# Reshaping a minibinder against an AAA domain-containing protein

The surface our binder is to cover consists of two helical stretches and their neighbouring loops, on an AAA domain-containing protein from Promicromonosporaceae. The binder is a helical miniprotein of 94 residues.

Target sequence: MTAVVRERTTGRSAEEATFVLVGGVPGAGKSTALAWVAALLPRARVLDSEAARRDLRGRVPRGVPYAVYRPVVHARHLAGVARAVLAGPPDGAHGDGAGVLVVHDPATSRARRWWWAFLARRAGWRPVLVMVDAERAEALSGQEARGRLVRARAFARHWRRWAAQRAGLVAASGGSAGGWSQVLVVGRQEAVGALLGVVVEAAPVPVRDAR

Starting binder: MDEDYEFYKKLLEEAKKYLSEEDYEKVSKRFDDAYEKYGGNLNYKSVEKVAKAMEKHNKTEEELIEMIKKAAKEGSVFKLFVATEMLNEKRKKR

Predicted starting complex, target first:
């Protein structure tokens, strides 16, 4: 007999309440996956930096380039994410999707990923990491297709970090690792389905008799 | 021809049998709008994979029908697809 009996009690809303971090280098396909989640699972909460950018753009003088206020956009997005994570899952109503939080972040920093997983777990979330894997050329093409180019230095940093960690994350895919209850590394073609699957498994029901 | 789209439309038609006209129109329109806007990177294997993963819950046909109705009420198109696929698969095994 082991000390893990706590996992066999009736399904808890906290265990099924899920924080999903969707990561990958810029241009990997994260935005498309998030758009599908928002369209097909309207009660899941989805936080992305584009909403923060649009809100702040309306408050700056016309003609100010994005590069000037970009740090504020990033700070506001991160604050919003931290607020949502630290508030914890909503009480009792997980069956209608209210216990699912999906967040966009390149997530190429190992320390940053660990810290998010730690905070989410402390706040009562089940932390799930979905990394969208793309070839370098594929990711650059994706940015060009949307007409949004990340500065070359920022992309190179994200790519370097991803490349250094890719093999380890791929090996962990399908299981737990690094404080994450579940890690999934998927290509662009599978990203939407993988993310939707994670969100559907987490809602609408706390799986009281699951497992 | 778009095999993914046809697959999803077949699931919607099967689910329609258990839904009010209002609920069906809502989810059908939500899906069509999203598919037109975002294209085809949602393929049918996504639904099959999730439905297979959920087979471990061993739901009865009646429970799956209730899941279909609940998903439609929530406007949760993907949950509706998964529940409908699970129902179809369960009936094939009879």
């Amino acid at each position: 007999m082991t000390a893990v009996v706590r996992e066999r009690t009736t399904g808890r809303s906290a265990e099924e309440a899920t924080f999903v971090l969707v990561g990958g280098v810029p241009g990997a396909g994260k935005s498309t996956a998030l758009a599908w989640v928002a369209a097909l699972l309207p009660r899941a909460r989805v936080l992305d930096s584009e909403a923060a950018r649009r809100d702040l753009r309306g408050r700056v003088p016309r003609g100010v380039p994005y590069a000037v206020y970009r740090p504020v956009v990033h700070a506001r997005h991160l604050a919003g994410v931290a607020r949502a994570v630290l508030a914890g899952p909503p009480d009792g109503a997980h069956g209608d999707g209210a216990g699912v939080l999906v967040v966009h972040d390149p997530a190429t920093s190992r320390a940053r990923r660990w810290w998010w997983a730690f905070l989410a777990r402390r706040a009562g979330w089940r932390p799930v990491l979905v990394m969208v894997d793309a070839e370098r050329a594929e990711a650059l093409s994706g940015q060009e297709a949307r007409g949004r180019l990340v500065r070359a230095r920022a992309f190179a940093r994200h790519w370097r970090r991803w490349a250094a960690q890719r093999a380890g994350l791929v090996a962990a895919s399908g299981g737990s690792a690094g404080g994450w209850s579940q890690v999934l590394v998927v290509g662009r073609q599978e990203a939407v389905g993988a993310l939707l699957g994670v969100v559907v498994e987490a809602a609408p029901v706390p799986v009281r008799d699951a497992r | 021809m778009d095999e993914d789209y046809e697959f999803y439309k077949k699931l919607l038609e099967e689910a329609k049998k258990y839904l009010s006209e209002e609920d069906y129109e809502k989810v059908s329109k939500r899906f069509d709008d999203a598919y037109e806007k975002y294209g085809g990177n949602l393929n049918y294997k996504s639904v099959e994979k999730v439905a297979k993963a959920m087979e471990k819950h061993n739901k009865t046909e009646e429970e799956l029908i209730e899941m279909i109705k609940k998903a439609a009420k929530e406007g949760s198109v993907f949950k509706l697809f998964v529940a409908t696929e699970m129902l179809n698969e369960k009936r094939k095994k009879r």

Every structure and binding effect here is predicted by computation, and none is measured in a laboratory. Each round makes one mutation in the parent sequence, meaning the best design so far. We begin with a design that the modelling cannot place confidently on the target.

## 1. N43Q

Asn43 lies in a binder loop, with no reliable contacts to assign. What is the verdict on N43Q?

Neutral, by prediction. Glutamine offers the same amide on a longer arm, and the placement remains uncertain. We keep asparagine.

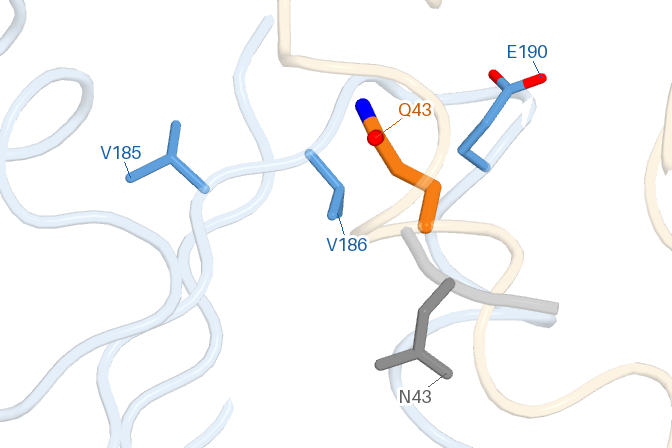
N43Q, with the old binder overlaid on the new pose, showing the old side chain in gray, the new one in orange and target Val185, Val186 and Glu190 in blue. Only one of the repeated predictions is pictured each time, with dashes for its possible hydrogen bonds; some don't hold up in repeat predictions, and the text doesn't count them.

## 2. K79Y

Lys79, in the binder's fifth helix, has no established partner either. Which is predicted to bind more tightly, K79Y or the parent sequence?

Neither; they look equivalent. Trading a flexible cation for an aromatic ring yields no dependable pose, so lysine stays.

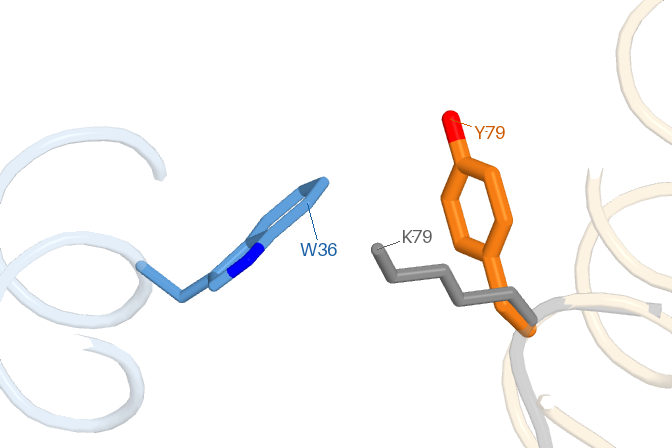
K79Y beside target Trp36, with the old binder overlaid on the new pose.

## 3. F78I

Next door in the binder is Phe78, its contacts equally uncertain. Would F78I make the binder better?

Probably not; it looks unchanged. The smaller, branched side chain leaves the placement unresolved, and phenylalanine stays. A tie between two poorly placed designs says little about a position's importance.

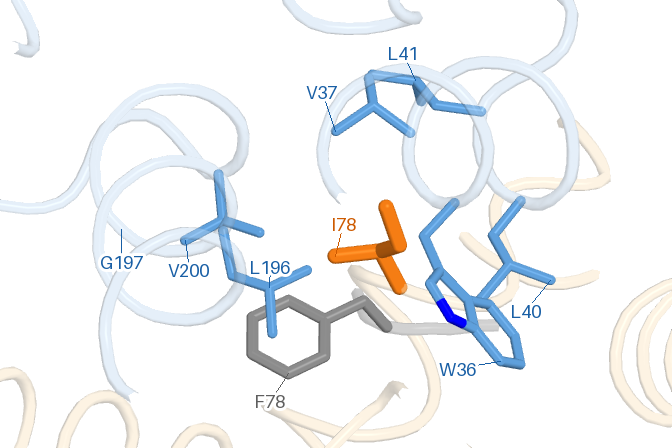
F78I among target Trp36, Leu40, Leu41, Leu196 and Val200.

## 4. V50Y

Val50 sits in the binder's third helix, also without a known partner. Is V50Y expected to increase affinity?

Yes, a large increase is expected. The binder now has a credible pose, with Tyr50 lying against target Gly197 and Glu201. Glycine has no side chain and leaves an open patch on a helix, which a broad ring can plausibly cover where valine falls short. V50Y enters the parent sequence.

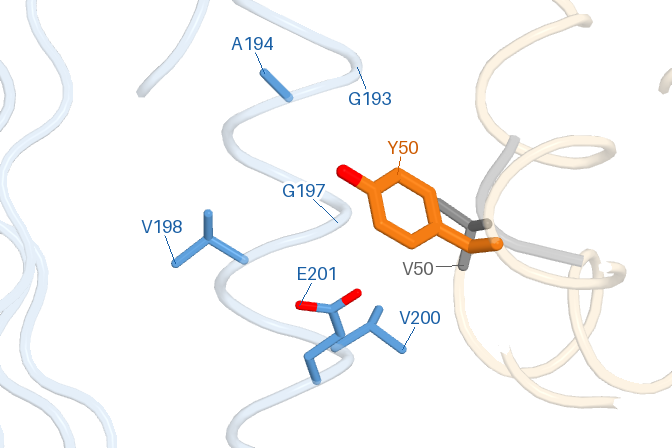
V50Y with target Gly197, Glu201 and their helical neighbours.

## 5. Y44R

Tyr44, in the same binder helix, makes no consistent contact with the target. Should we class Y44R as affinity-enhancing, affinity-reducing or neutral?

Neutral, in the model. Arginine finds no lasting partner either, which probably explains the tie. Binder Leu42 picks up packing against target Val192, without evident benefit, and we retain tyrosine.

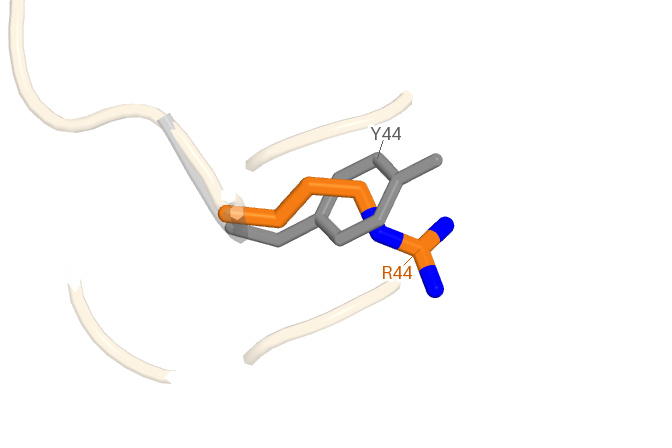
Y44R, with no target residue near enough to draw.

## 6. A34D

Ala34, in the binder's second helix, rests against target Trp36. What is the verdict on A34D?

Strongly detrimental, the prediction says, and the binder no longer has a reliable placement. Aspartate is larger than alanine and charged, so it likely both crowds the tryptophan and gives up favourable contact with water. Alanine stays.

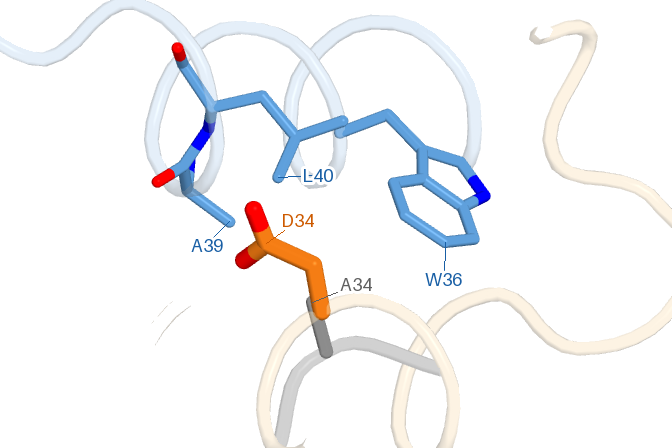
A34D, overlaid on the parent's pose, near target Trp36, Ala39 and Leu40.

## 7. K59N

Lys59, in a binder loop, only grazes target Pro206. Which should bind more tightly in the model, K59N or the parent sequence?

Neither has the edge. Asparagine just brushes target Val207, suggesting a peripheral position. Elsewhere, binder Leu42 meets target Val192 and binder Lys79 hydrogen-bonds to the target's Gly95 backbone, while binder Glu74 leaves target Arg43. The mutation is dropped.

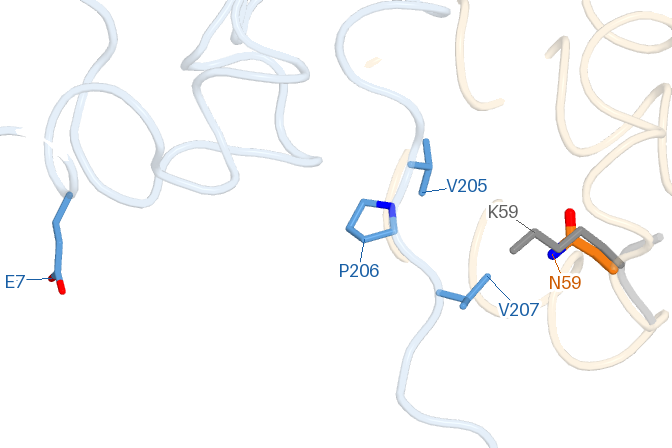
K59N near target Val205, Pro206 and Val207.

## 8. F31S

Phe31, in the binder's second helix, lightly touches target Trp36 and Leu40. Would F31S make the binder better?

Probably not; it looks far worse, with no trustworthy pose. Such faint contacts hardly explain so large a loss. The ring may support the binder's own core, where a small polar serine would leave a cavity. We keep phenylalanine.

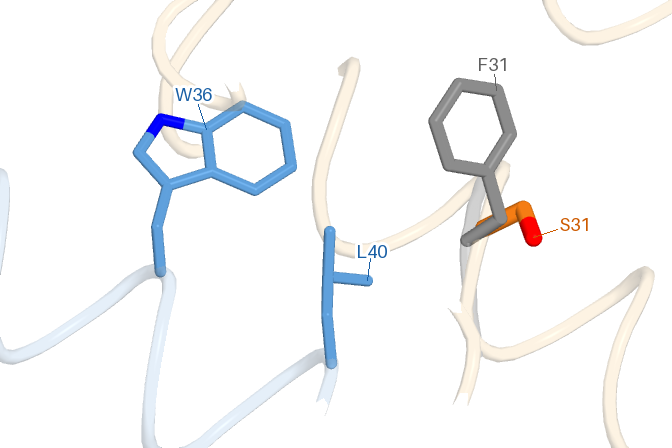
F31S, overlaid on the parent's pose, beside target Trp36 and Leu40.

## 9. S46L

Ser46, in the binder's third helix, sits against target Gly193. Is S46L expected to increase affinity?

No; a decrease is expected. Leucine still packs against Gly193, so the contacts alone give no explanation. Perhaps the helices approach too closely here to house its bulk comfortably. Serine remains.

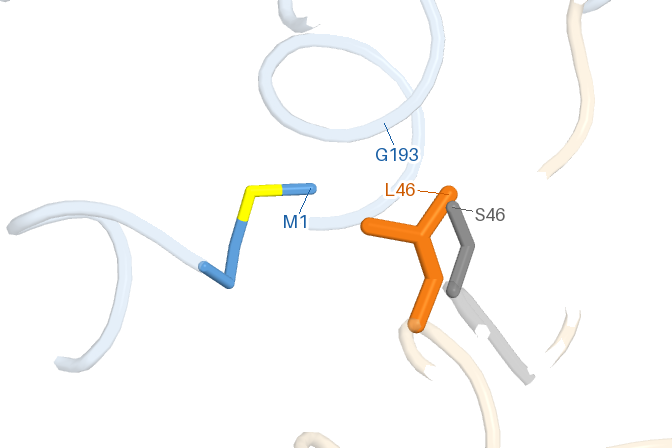
S46L with target Met1 and Gly193.

## 10. V77Y

Val77, in the binder's fifth helix, packs against target Leu40, and their backbones share a hydrogen bond. Does V77Y enhance affinity, reduce it or leave it alone?

It sharply reduces predicted affinity, and the pose becomes uncertain. A backbone hydrogen bond needs the chains close together, and the much larger tyrosine may force them apart. Valine stays.

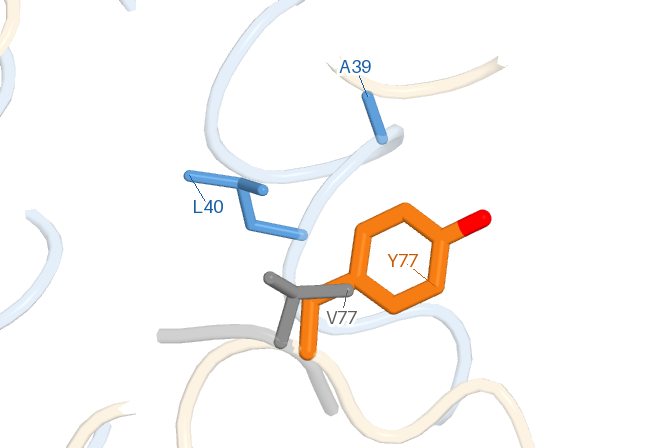
V77Y beside target Ala39 and Leu40.

## 11. K79H

With the binder now placed, its Lys79 skims target Leu41, Gly95, Asp96, Gly97, Val200 and Ala203. What is the verdict on K79H?

Detrimental, by prediction, even though histidine packs against target Leu41 and Val200. Lysine's flexibility, or its positive charge near Asp96, may suit this edge better than a ring. Tyrosine's earlier tie came without a reliable pose and cannot test that idea. We keep lysine.

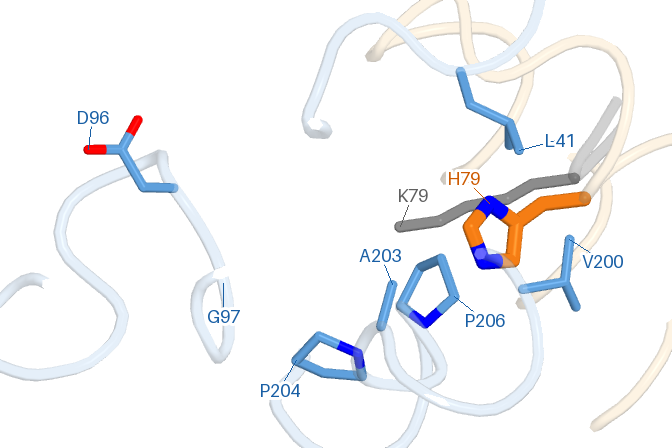
K79H among target Leu41, Asp96, Gly97, Val200 and Ala203.

## 12. S76E

Ser76, in the loop before the binder's fifth helix, makes glancing contact with target Leu40, Leu41, Pro42 and Arg43. Which is predicted to bind more tightly, S76E or the parent sequence?

The S76E variant. Glutamate packs against target Leu41 and Arg43 and hydrogen-bonds to the Arg43 backbone. Its longer reach probably turns a loose approach into a defined contact, and the arginine's positive charge may help. S76E joins V50Y in the parent sequence.

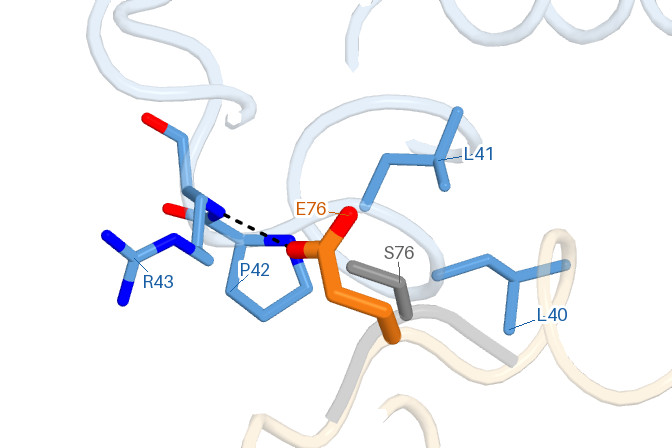
S76E alongside target Leu40, Leu41, Pro42 and Arg43.

## 13. N41G

Asn41, in a binder loop, leans on target Thr32. Would N41G make the binder better?

Probably not; it looks unchanged. Glycine gives up that packing and merely grazes target Gln189, suggesting that the Thr32 contact contributes little. Asparagine is retained.

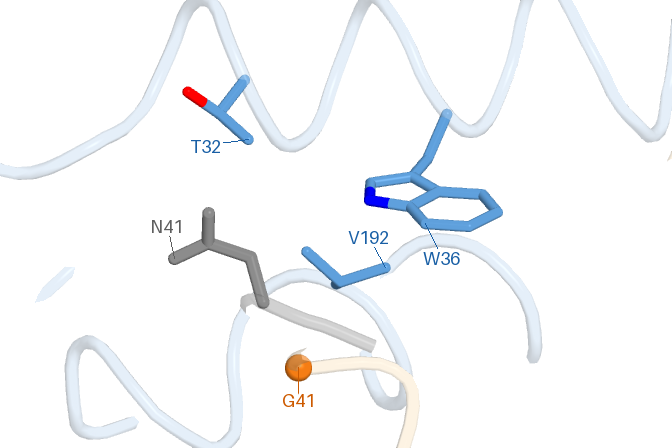
N41G near target Thr32, Trp36 and Val192.

## 14. G75E

Gly75, another binder loop residue, brushes target Leu40 and Pro42. Is G75E expected to increase affinity?

No; no change is expected. Glutamate makes the same faint contacts, apparently finding no partner for its charge. Binder Met67 gains packing against target Pro206 to no clear effect, and glycine stays.

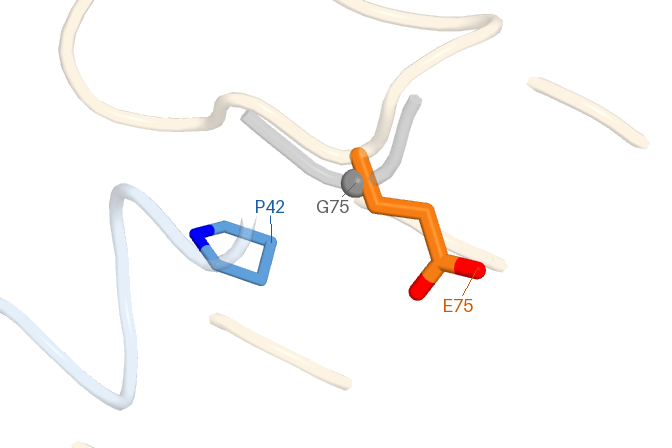
G75E beside target Pro42.

## 15. A72G

Ala72, in the binder's fourth helix, has no persistent target contact. How should we class A72G: enhancing, reducing or neutral?

Neutral, as computed. Glycine also stays clear of the target, and although it tends to loosen helices, no penalty shows here. Binder Asn41 loses its packing on target Thr32. We keep alanine.

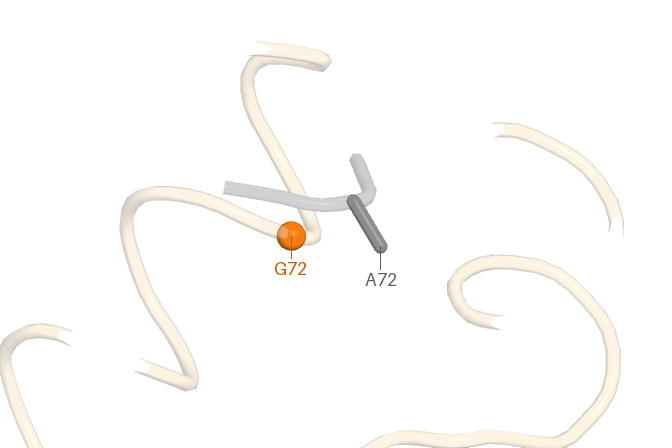
A72G, with no target residue within drawing range.

## 16. A34L

We return to binder Ala34, nestled against target Trp36. What is the verdict on A34L?

Strongly detrimental in the model, which can no longer place the binder with confidence. Leucine is nonpolar and fares badly just as aspartate does, so charge cannot be the whole story. Their shared problem is probably size. Alanine stays.

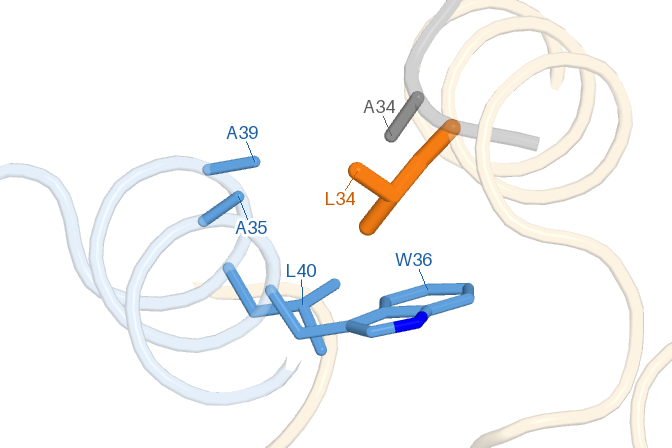
A34L with target Ala35, Trp36, Ala39 and Leu40.

## 17. E74F

Glu74, in the binder's fourth helix, packs against target Arg43. Which is predicted to bind more tightly, E74F or the parent sequence?

Neither; they come out about level. Phenylalanine also lies against Arg43, while binder Asn41 again slips off target Thr32. Arginine can pair with an acid or stack on a ring, which may explain the tolerance. Glutamate remains.

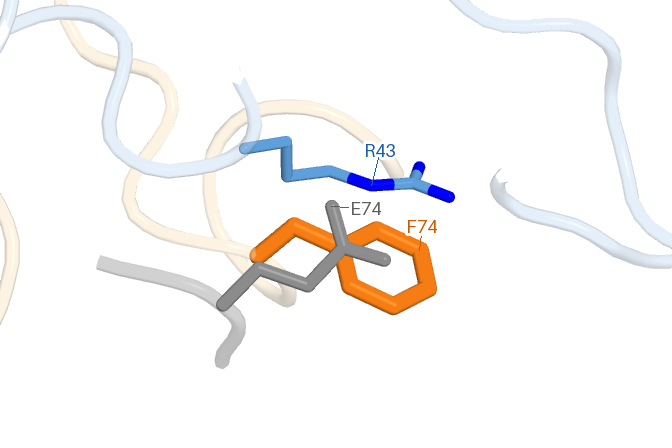
E74F beside target Arg43.

## What this target wants from a binder

The best design carries V50Y and S76E. It is predicted to bind far better than the starting design, with a confidently modelled interface.

Final binder: MDEDYEFYKKLLEEAKKYLSEEDYEKVSKRFDDAYEKYGGNLNYKSVEKYAKAMEKHNKTEEELIEMIKKAAKEGEVFKLFVATEMLNEKRKKR

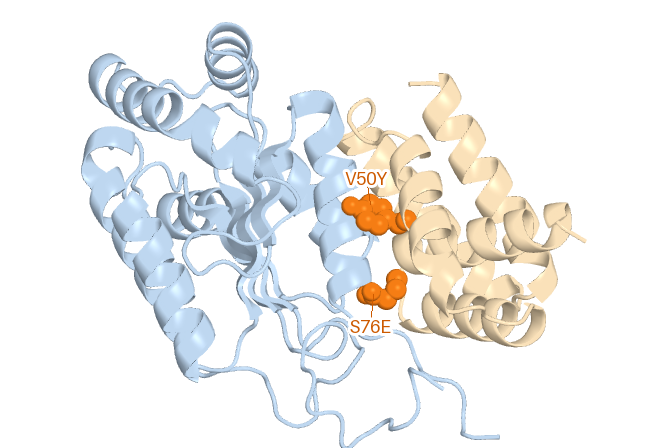
The whole final complex, with the target pale blue, the binder pale orange and the side chains that differ from the start as orange spheres.

Along the target's Gly193 to Glu201 stretch, the predictions favor matching side-chain size to the available room. Binder position 50 benefits most, with tyrosine covering Gly197 and Glu201, while position 46 prefers small serine to leucine opposite Gly193.

Around target Trp36, they favor a small alanine at binder position 34 and retaining the ring of binder Phe31. Binder Tyr35, Tyr38 and Leu42 also pack against that tryptophan, and binder Arg30 hydrogen-bonds to the target's Ala39 backbone, though these four are untested.

From target Leu40 to Arg43, they favor close backbone contact. Binder Val77 and Phe78 both form backbone hydrogen bonds with Leu40, and Phe78 also packs against target Leu40, Leu41, Leu196 and Val200. Glutamate at binder position 76 reaches the Arg43 backbone, and lysine is preferred to histidine at 79, beside target Leu41.

The predictions argue against added bulk at binder positions 34, 46 and 77, and against shrinking position 31 to a polar residue. The substitutions tried at 41, 44, 59, 72, 74 and 75 make little difference, so an extra contact at the margins is not in itself a reason to expect tighter binding.